Designing a minibinder against a cupin domain-containing protein

A phenylalanine in a target loop sat at the heart of the site, with a tryptophan, a histidine and a glutamate on nearby strands. The target was a cupin domain-containing protein from Actinomycetota, possibly just one domain of it, and the binder was a 79-residue helical miniprotein. All structures and binding effects here were computed, not measured, and may be mistaken.

Target sequence: MLIARTPQSNHAPQDWFTGDVWYEELIVAPEPFSLRMLSVHFAPGARSWWHTHPVEQVIHVTEGTALVQREGELVRAVAAGESVWFEPGVSHWHGAAPGTFMTHLAAQQADAAGETVAWLRPVTDAEYRAA

Starting binder: SEMSREEFLQDMAEAVARGEPAESQYKRFKNYFRRNRLSREERERMYERVMDLADERVAASGGSGSSSSAAARRRAAAR

In silico complex, binder last:
């Protein structure tokens, strides 16, 4: 059993996010396991780049309103208390709606090579506004 | 010692308009929400109200050149 009590806040890398984003690693499973849980905070208008996960990702919105989009589909709003499951290998992004801060939990695992995310490209303002 | 709703809104709108760091803004919102036990819906309305007030302050100041703040990015993204 591992108890994590005081997670540290970290700024998200500017290379993979647009706008102000910060996160805490709430828990990281010890080797040989790879499950990790994060709390990720987005300022209004902030969002991830388009990315994929080699396994799968779940996000659960705990504050504000999220926008999510799967490649080839319309942007969807996700309210606090709701969750999204993203298929392995499918390009997607998520972020805060324009008028709110947004926080979500993220649960994800690594593949056999230890990779959790493959980053693709920024989400343009036009793509973000299509919500 | 307790800040009224209107005083909090105006203080936050000022902080947003001047580009206070986003994490600091968020902590101030969360502290107010906890103290006042706001529902999810009330919190969402307050975010929106603060951002509207902040946009008004920026517009009133002439909107020149200082647009790198989170509020400015949010406005650009929303348009």
């Amino acid at each position: 059993m591992l108890i994590a009590r005081t997670p540290q806040s970290n700024h998200a890398p500017q290379d993979w996010f647009t706008g102000d984003v910060w996160y805490e690693e709430l828990i990281v499973a010890p080797e040989p396991f790879s499950l990790r849980m994060l709390s990720v905070h987005f300022a209004p208008g902030a969002r991830s780049w388009w990315h994929t996960h080699p396994v799968e990702q779940v996000i659960h919105v705990t504050e504000g309103t999220a926008l999510v989009q799967r490649e080839g589909e319309l942007v969807r709003a996700v309210a606090a208390g709701e969750s999204v499951w993203f298929e392995p290998g499918v390009s997607h992004w998520h972020g805060a709606a324009p008028g709110t801060f947004m926080t979500h939990l993220a649960a994800q695992q690594a593949d056999a090579a230890g990779e959790t995310v493959a980053w693709l490209r920024p989400v343009t303002d036009a793509e973000y506004r299509a919500a | 010692s307790e800040m009224s709703r209107e005083e909090f809104l105006q203080d936050m709108a000022e902080a947003v308009a001047r580009g206070e760091p986003a994490e600091s803004q968020y902590k101030r919102f969360k502290n107010y929400f906890r103290r006042n036990r706001l529902s999810r819906e009330e919190r969402e309305r307050m975010y929106e109200r603060v951002m509207d007030l902040a946009d008004e302050r920026v517009a009133a100041s002439g909107g020149s050149g200082s647009s790198s703040s989170a509020a400015a990015r949010r406005r650009a993204a929303a348009r």

The first candidate carried Y26M and E48Q. Binder Y26, on helix 2, packed against target W22, H41, E63 and F101 and hydrogen-bonded to T103, while E48, on helix 3, grazed target G99. Predicted binding was greatly reduced, and no reliable pose emerged. Methionine lacks both the ring and the hydroxyl, a likely but unisolated cause.

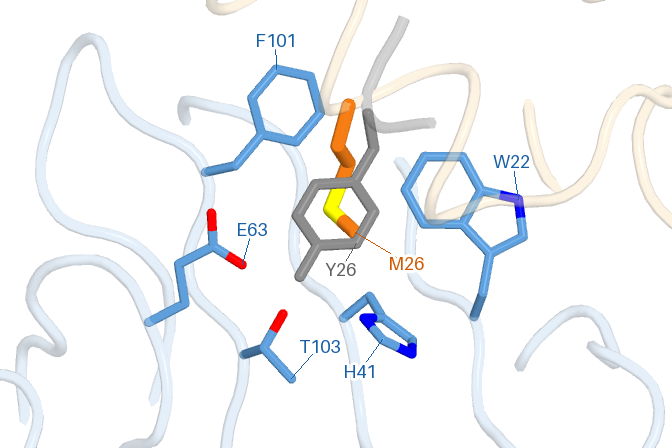
Y26M among target W22, H41, E63, F101 and T103, with the old side chain gray, the new one orange and target residues blue. Dashes in these pictures mark polar contacts in a single prediction; only those that persist from model to model count as bonds in the text.

R5E, E44Q and M51F came next. Binder R5 had no steady contact, E44 brushed target G64 and T65, and M51 rested on target P44, G99 and F101. This candidate ranked far higher and became the parent sequence. Q44 packed on G64 and hydrogen-bonded to T65, F51 kept the methionine's partners, and E5 stayed clear, while binder R73 and R74 lost some contacts. A rigid ring may suit the proline and phenylalanine better, and Q44 removed a charge near target E63, but the credit could not be divided.

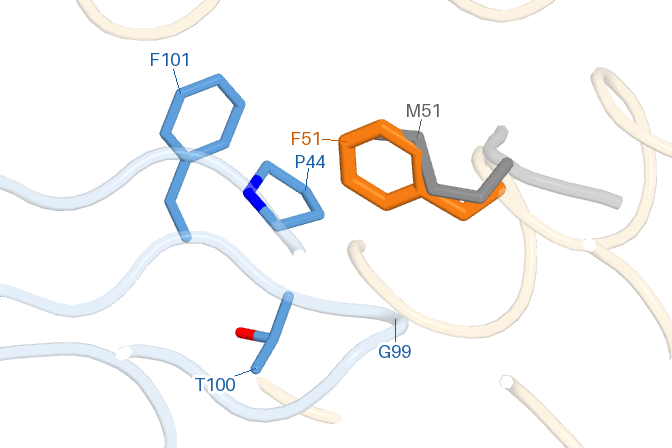
M51F beside target P44, G99, T100 and F101.

E48R and A72G replaced a residue skimming target G99 and a helix 4 residue with no steady contact. Predicted binding was essentially unchanged, so the parent sequence stayed. The pose shifted, but R48 still only skimmed G99 and G72 made no lasting contact, suggesting that both positions were peripheral.

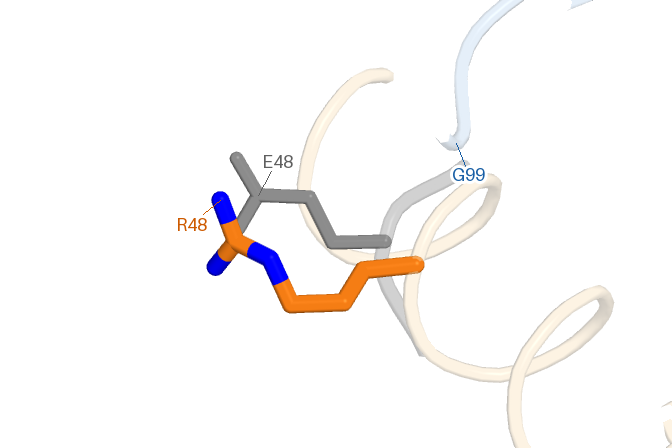
E48R near target G99.

In E23R, Q25D and A71V, binder E23 had packed on target W22 and Q25 on F101, while A71 had no steady partner. The candidate ranked far lower, without a dependable pose. A short, charged aspartate probably covers a phenyl ring poorly, though the charge reversal at 23 could also have mattered.

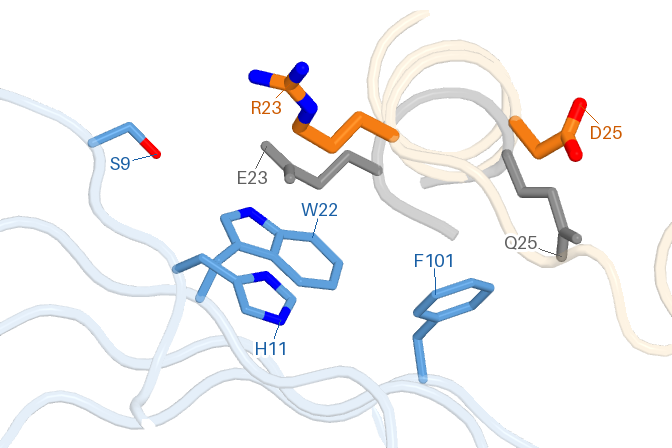
E23R and Q25D laid onto the earlier pose, with target S9, H11, W22 and F101.

A22P, F51M and A78P altered binder A22, which lay against target D20 and F101, the ring at 51, and the unengaged A78. Predicted binding fell sharply. The binder adopted a different pose, with P22 on target W22, M51 grazing D20 and P78 grazing Y23. Prolines may have distorted the helices, compounding the loss of the ring.

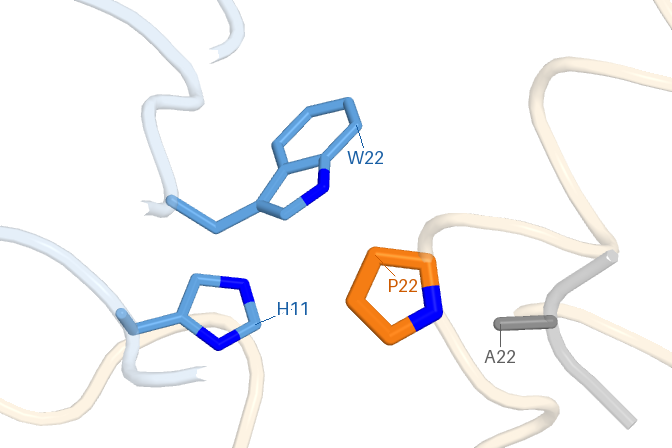
A22P with target H11 and W22, the old binder laid onto the new pose.

Another candidate paired E23S, at the contact with target W22, with F51M, over P44, G99 and F101. It ranked far lower and could not be placed with confidence. The starting binder had docked with M51, so that reversion alone seemed an incomplete explanation; serine may also be too short to cover W22.

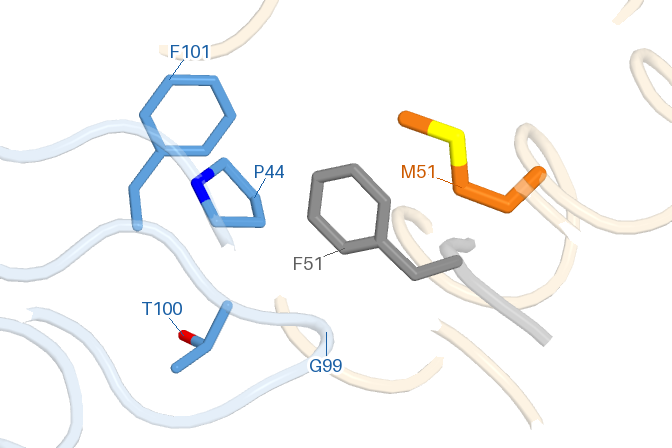
F51M beside target P44, G99, T100 and F101.

Y47Q, F51V and A72M followed. Binder Y47 hydrogen-bonded to target E63 and packed on E63, T100 and F101, a turn from F51 on its patch; A72 was free. Predicted binding was much reduced. In a shifted pose, Q47 packed on T100 and hydrogen-bonded to the F101 backbone, V51 reached only G99, and M72 found no partner. Binder Y26 and F33 also left E63. The new hydrogen bond apparently could not replace aromatic packing around F101.

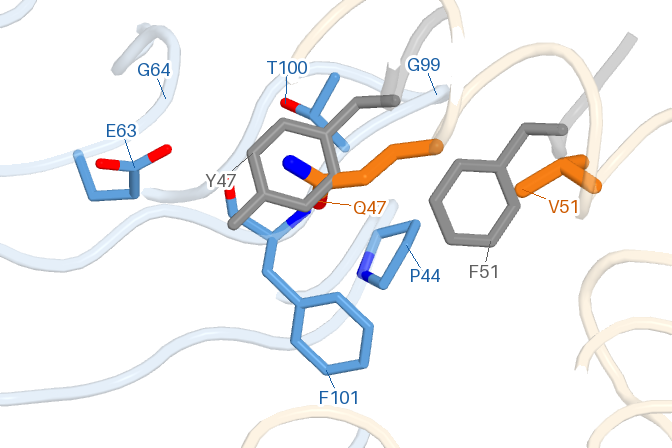
Y47Q and V51 from F51V, with target P44, E63, G64, G99, T100 and F101.

E23S was then combined with Q44K, changing the residue on target W22 and the glutamine that packed on G64 and hydrogen-bonded to T65. The ranking dropped steeply, and no trustworthy pose was found. Lysine cannot accept hydrogen bonds as an amide can, but E23S, shared with an earlier loss, was equally suspect.

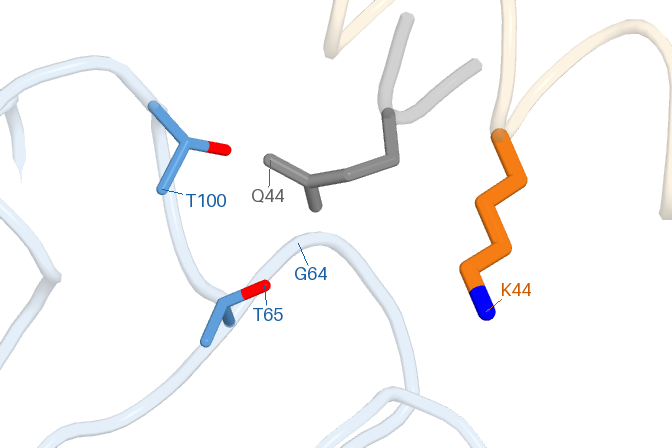
Q44K laid onto the earlier pose, with target G64, T65 and T100.

Y26F and E48Q removed the hydroxyl bonded to target T103 and the charge beside G99. Predicted binding was reduced. Although the pose shifted, F26 still packed on W22, H41, E63 and F101, and Q48 still brushed G99. Since position 48 had tolerated arginine, the missing hydrogen bond was the likelier cause.

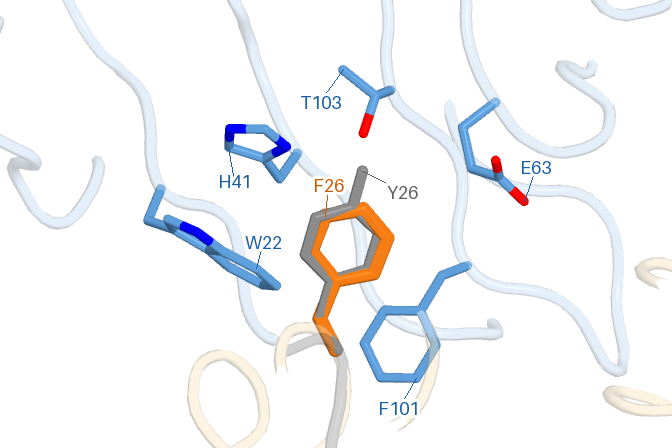
Y26F among target W22, H41, E63, F101 and T103.

E23Y, E48L and R74E changed the binder's contact with target W22, its light touch on G99, and an arginine then lacking a steady partner. This candidate ranked far below the parent sequence, with no credible pose. Tyrosine may have crowded W22, but no contacts were available to show this.

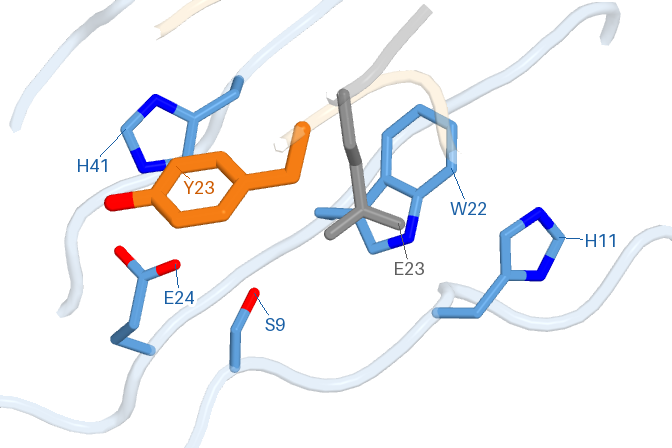
E23Y near target S9, H11, W22, E24 and H41.

Y26L, Y47H and A71M replaced both tyrosines that packed on target E63 and F101, along with the noncontacting A71. A large reduction in predicted binding followed, and the pose was uncertain. Smaller side chains probably left the site underfilled, and leucine could not hydrogen-bond to T103.

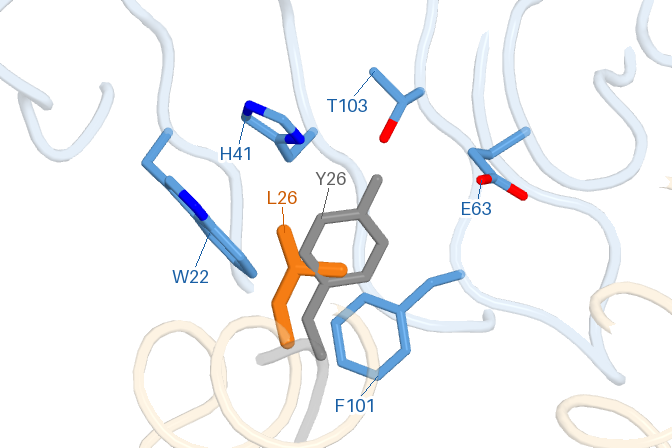
Y26L among target W22, H41, E63, F101 and T103.

E23H and Q25I revisited the binder residues on target W22 and F101. The pair ranked lower. H23 packed on target H11 as well as W22, and I25 remained on F101; binder R43 gained packing on E63, while Y26 and F33 lost it. A slight displacement of helix 2 may have outweighed the added contacts.

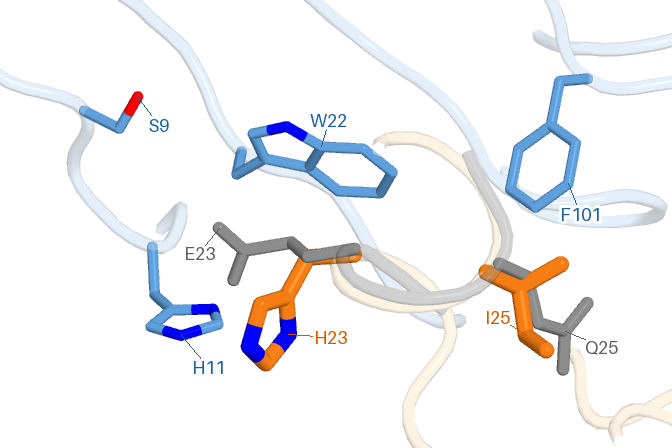
E23H and Q25I with target S9, H11, W22 and F101.

E41D and Y47F shortened a binder residue with no steady contact and removed the hydroxyl bonded to target E63. Predicted binding improved, and this became the parent sequence. F47 still packed on E63, T100 and F101, D41 stayed off the target, and binder R43 gained packing on E63. The ring thus seemed to matter more than its hydroxyl, whose removal may have let R43 settle closer, although E41D could have contributed.

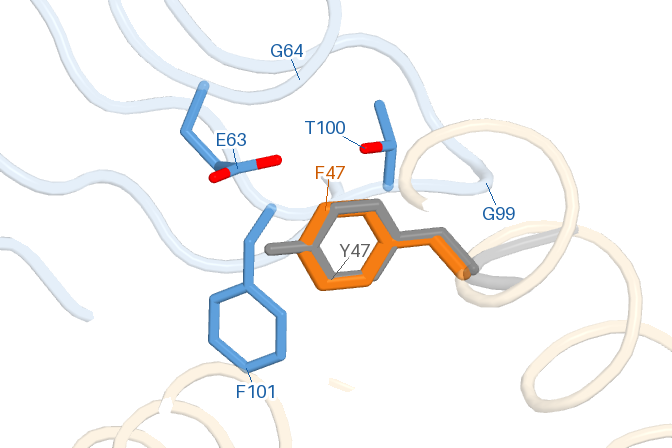
Y47F with target E63, G64, G99, T100 and F101.

For R40T, A76F and A78Q, binder R40 had packed on target A80, the A76 backbone had hydrogen-bonded to R129, and A78 had grazed P98 and R129. The candidate ranked much lower. It docked differently, with F76 on target Y23 and L38, T40 brushing Q14 and Q78 brushing T116. The new ring may have favored a competing hydrophobic patch.

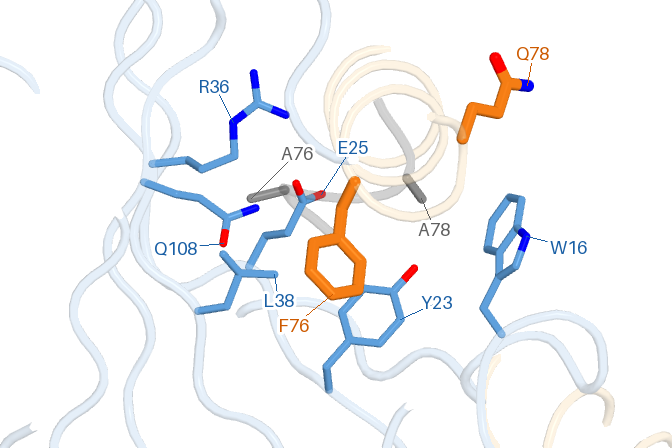
A76F and A78Q with target W16, Y23, E25, R36, L38 and Q108, the old binder laid onto the new pose.

S69V, A70S and R79E lay toward the binder's C-terminus, where S69 was unengaged, A70 lightly touched target D20 and P44, and R79 lightly touched R129. Predicted binding was reduced. None of the new residues held a steady contact, and losing such faint ones did not clearly explain the result.

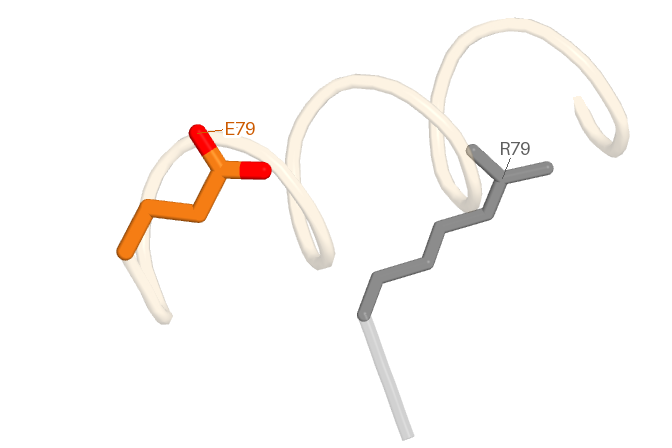
R79E, with the old binder laid onto the new pose and no target residue close enough to draw.

Y26M and A70S removed the tyrosine set among target W22, H41, E63, F101 and T103, and the alanine grazing D20 and P44. The candidate ranked far lower and gave no reliable pose. This echoed the other nonaromatic substitutions at 26, again pointing to the ring.

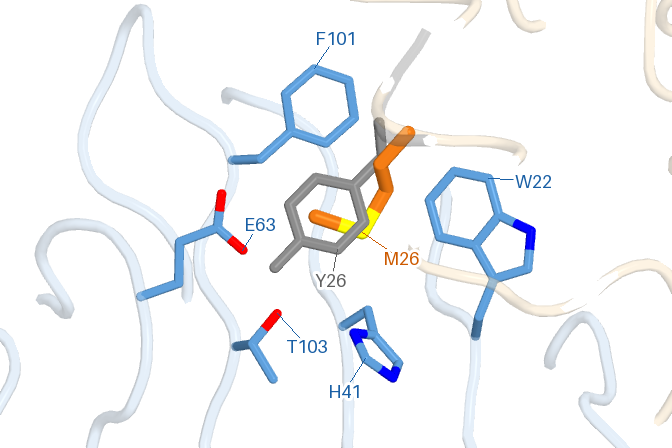
Y26M among target W22, H41, E63, F101 and T103.

The best design carried R5E, E41D, E44Q, Y47F and M51F. It ranked far higher than the starting binder, with a confidently predicted interface.

Final binder: SEMSEEEFLQDMAEAVARGEPAESQYKRFKNYFRRNRLSRDERQRMFERVFDLADERVAASGGSGSSSSAAARRRAAAR

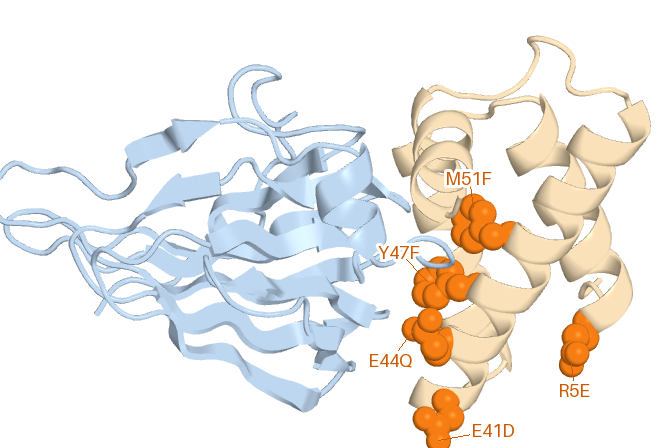
The final complex, with the target pale blue, the binder pale orange and side chains that differ from the start as orange spheres.

Overall, the predictions favored aromatic rings around target F101: tyrosine at binder position 26, where its hydroxyl reached T103, and phenylalanine at 47 and 51, supported by A22, Q25 and F29. They favored a neutral amide at 44, hydrogen-bonding to target T65 and T100, and the best design met target E63 with salt bridges from binder K30 and R43. Keeping E23 against target W22 looked safest, as every candidate that changed it ranked lower, though always alongside other substitutions. The predictions argued against nonaromatic residues at 26, 47 and 51, and more tentatively against prolines in the contacting helices or a bulky hydrophobic residue at 76.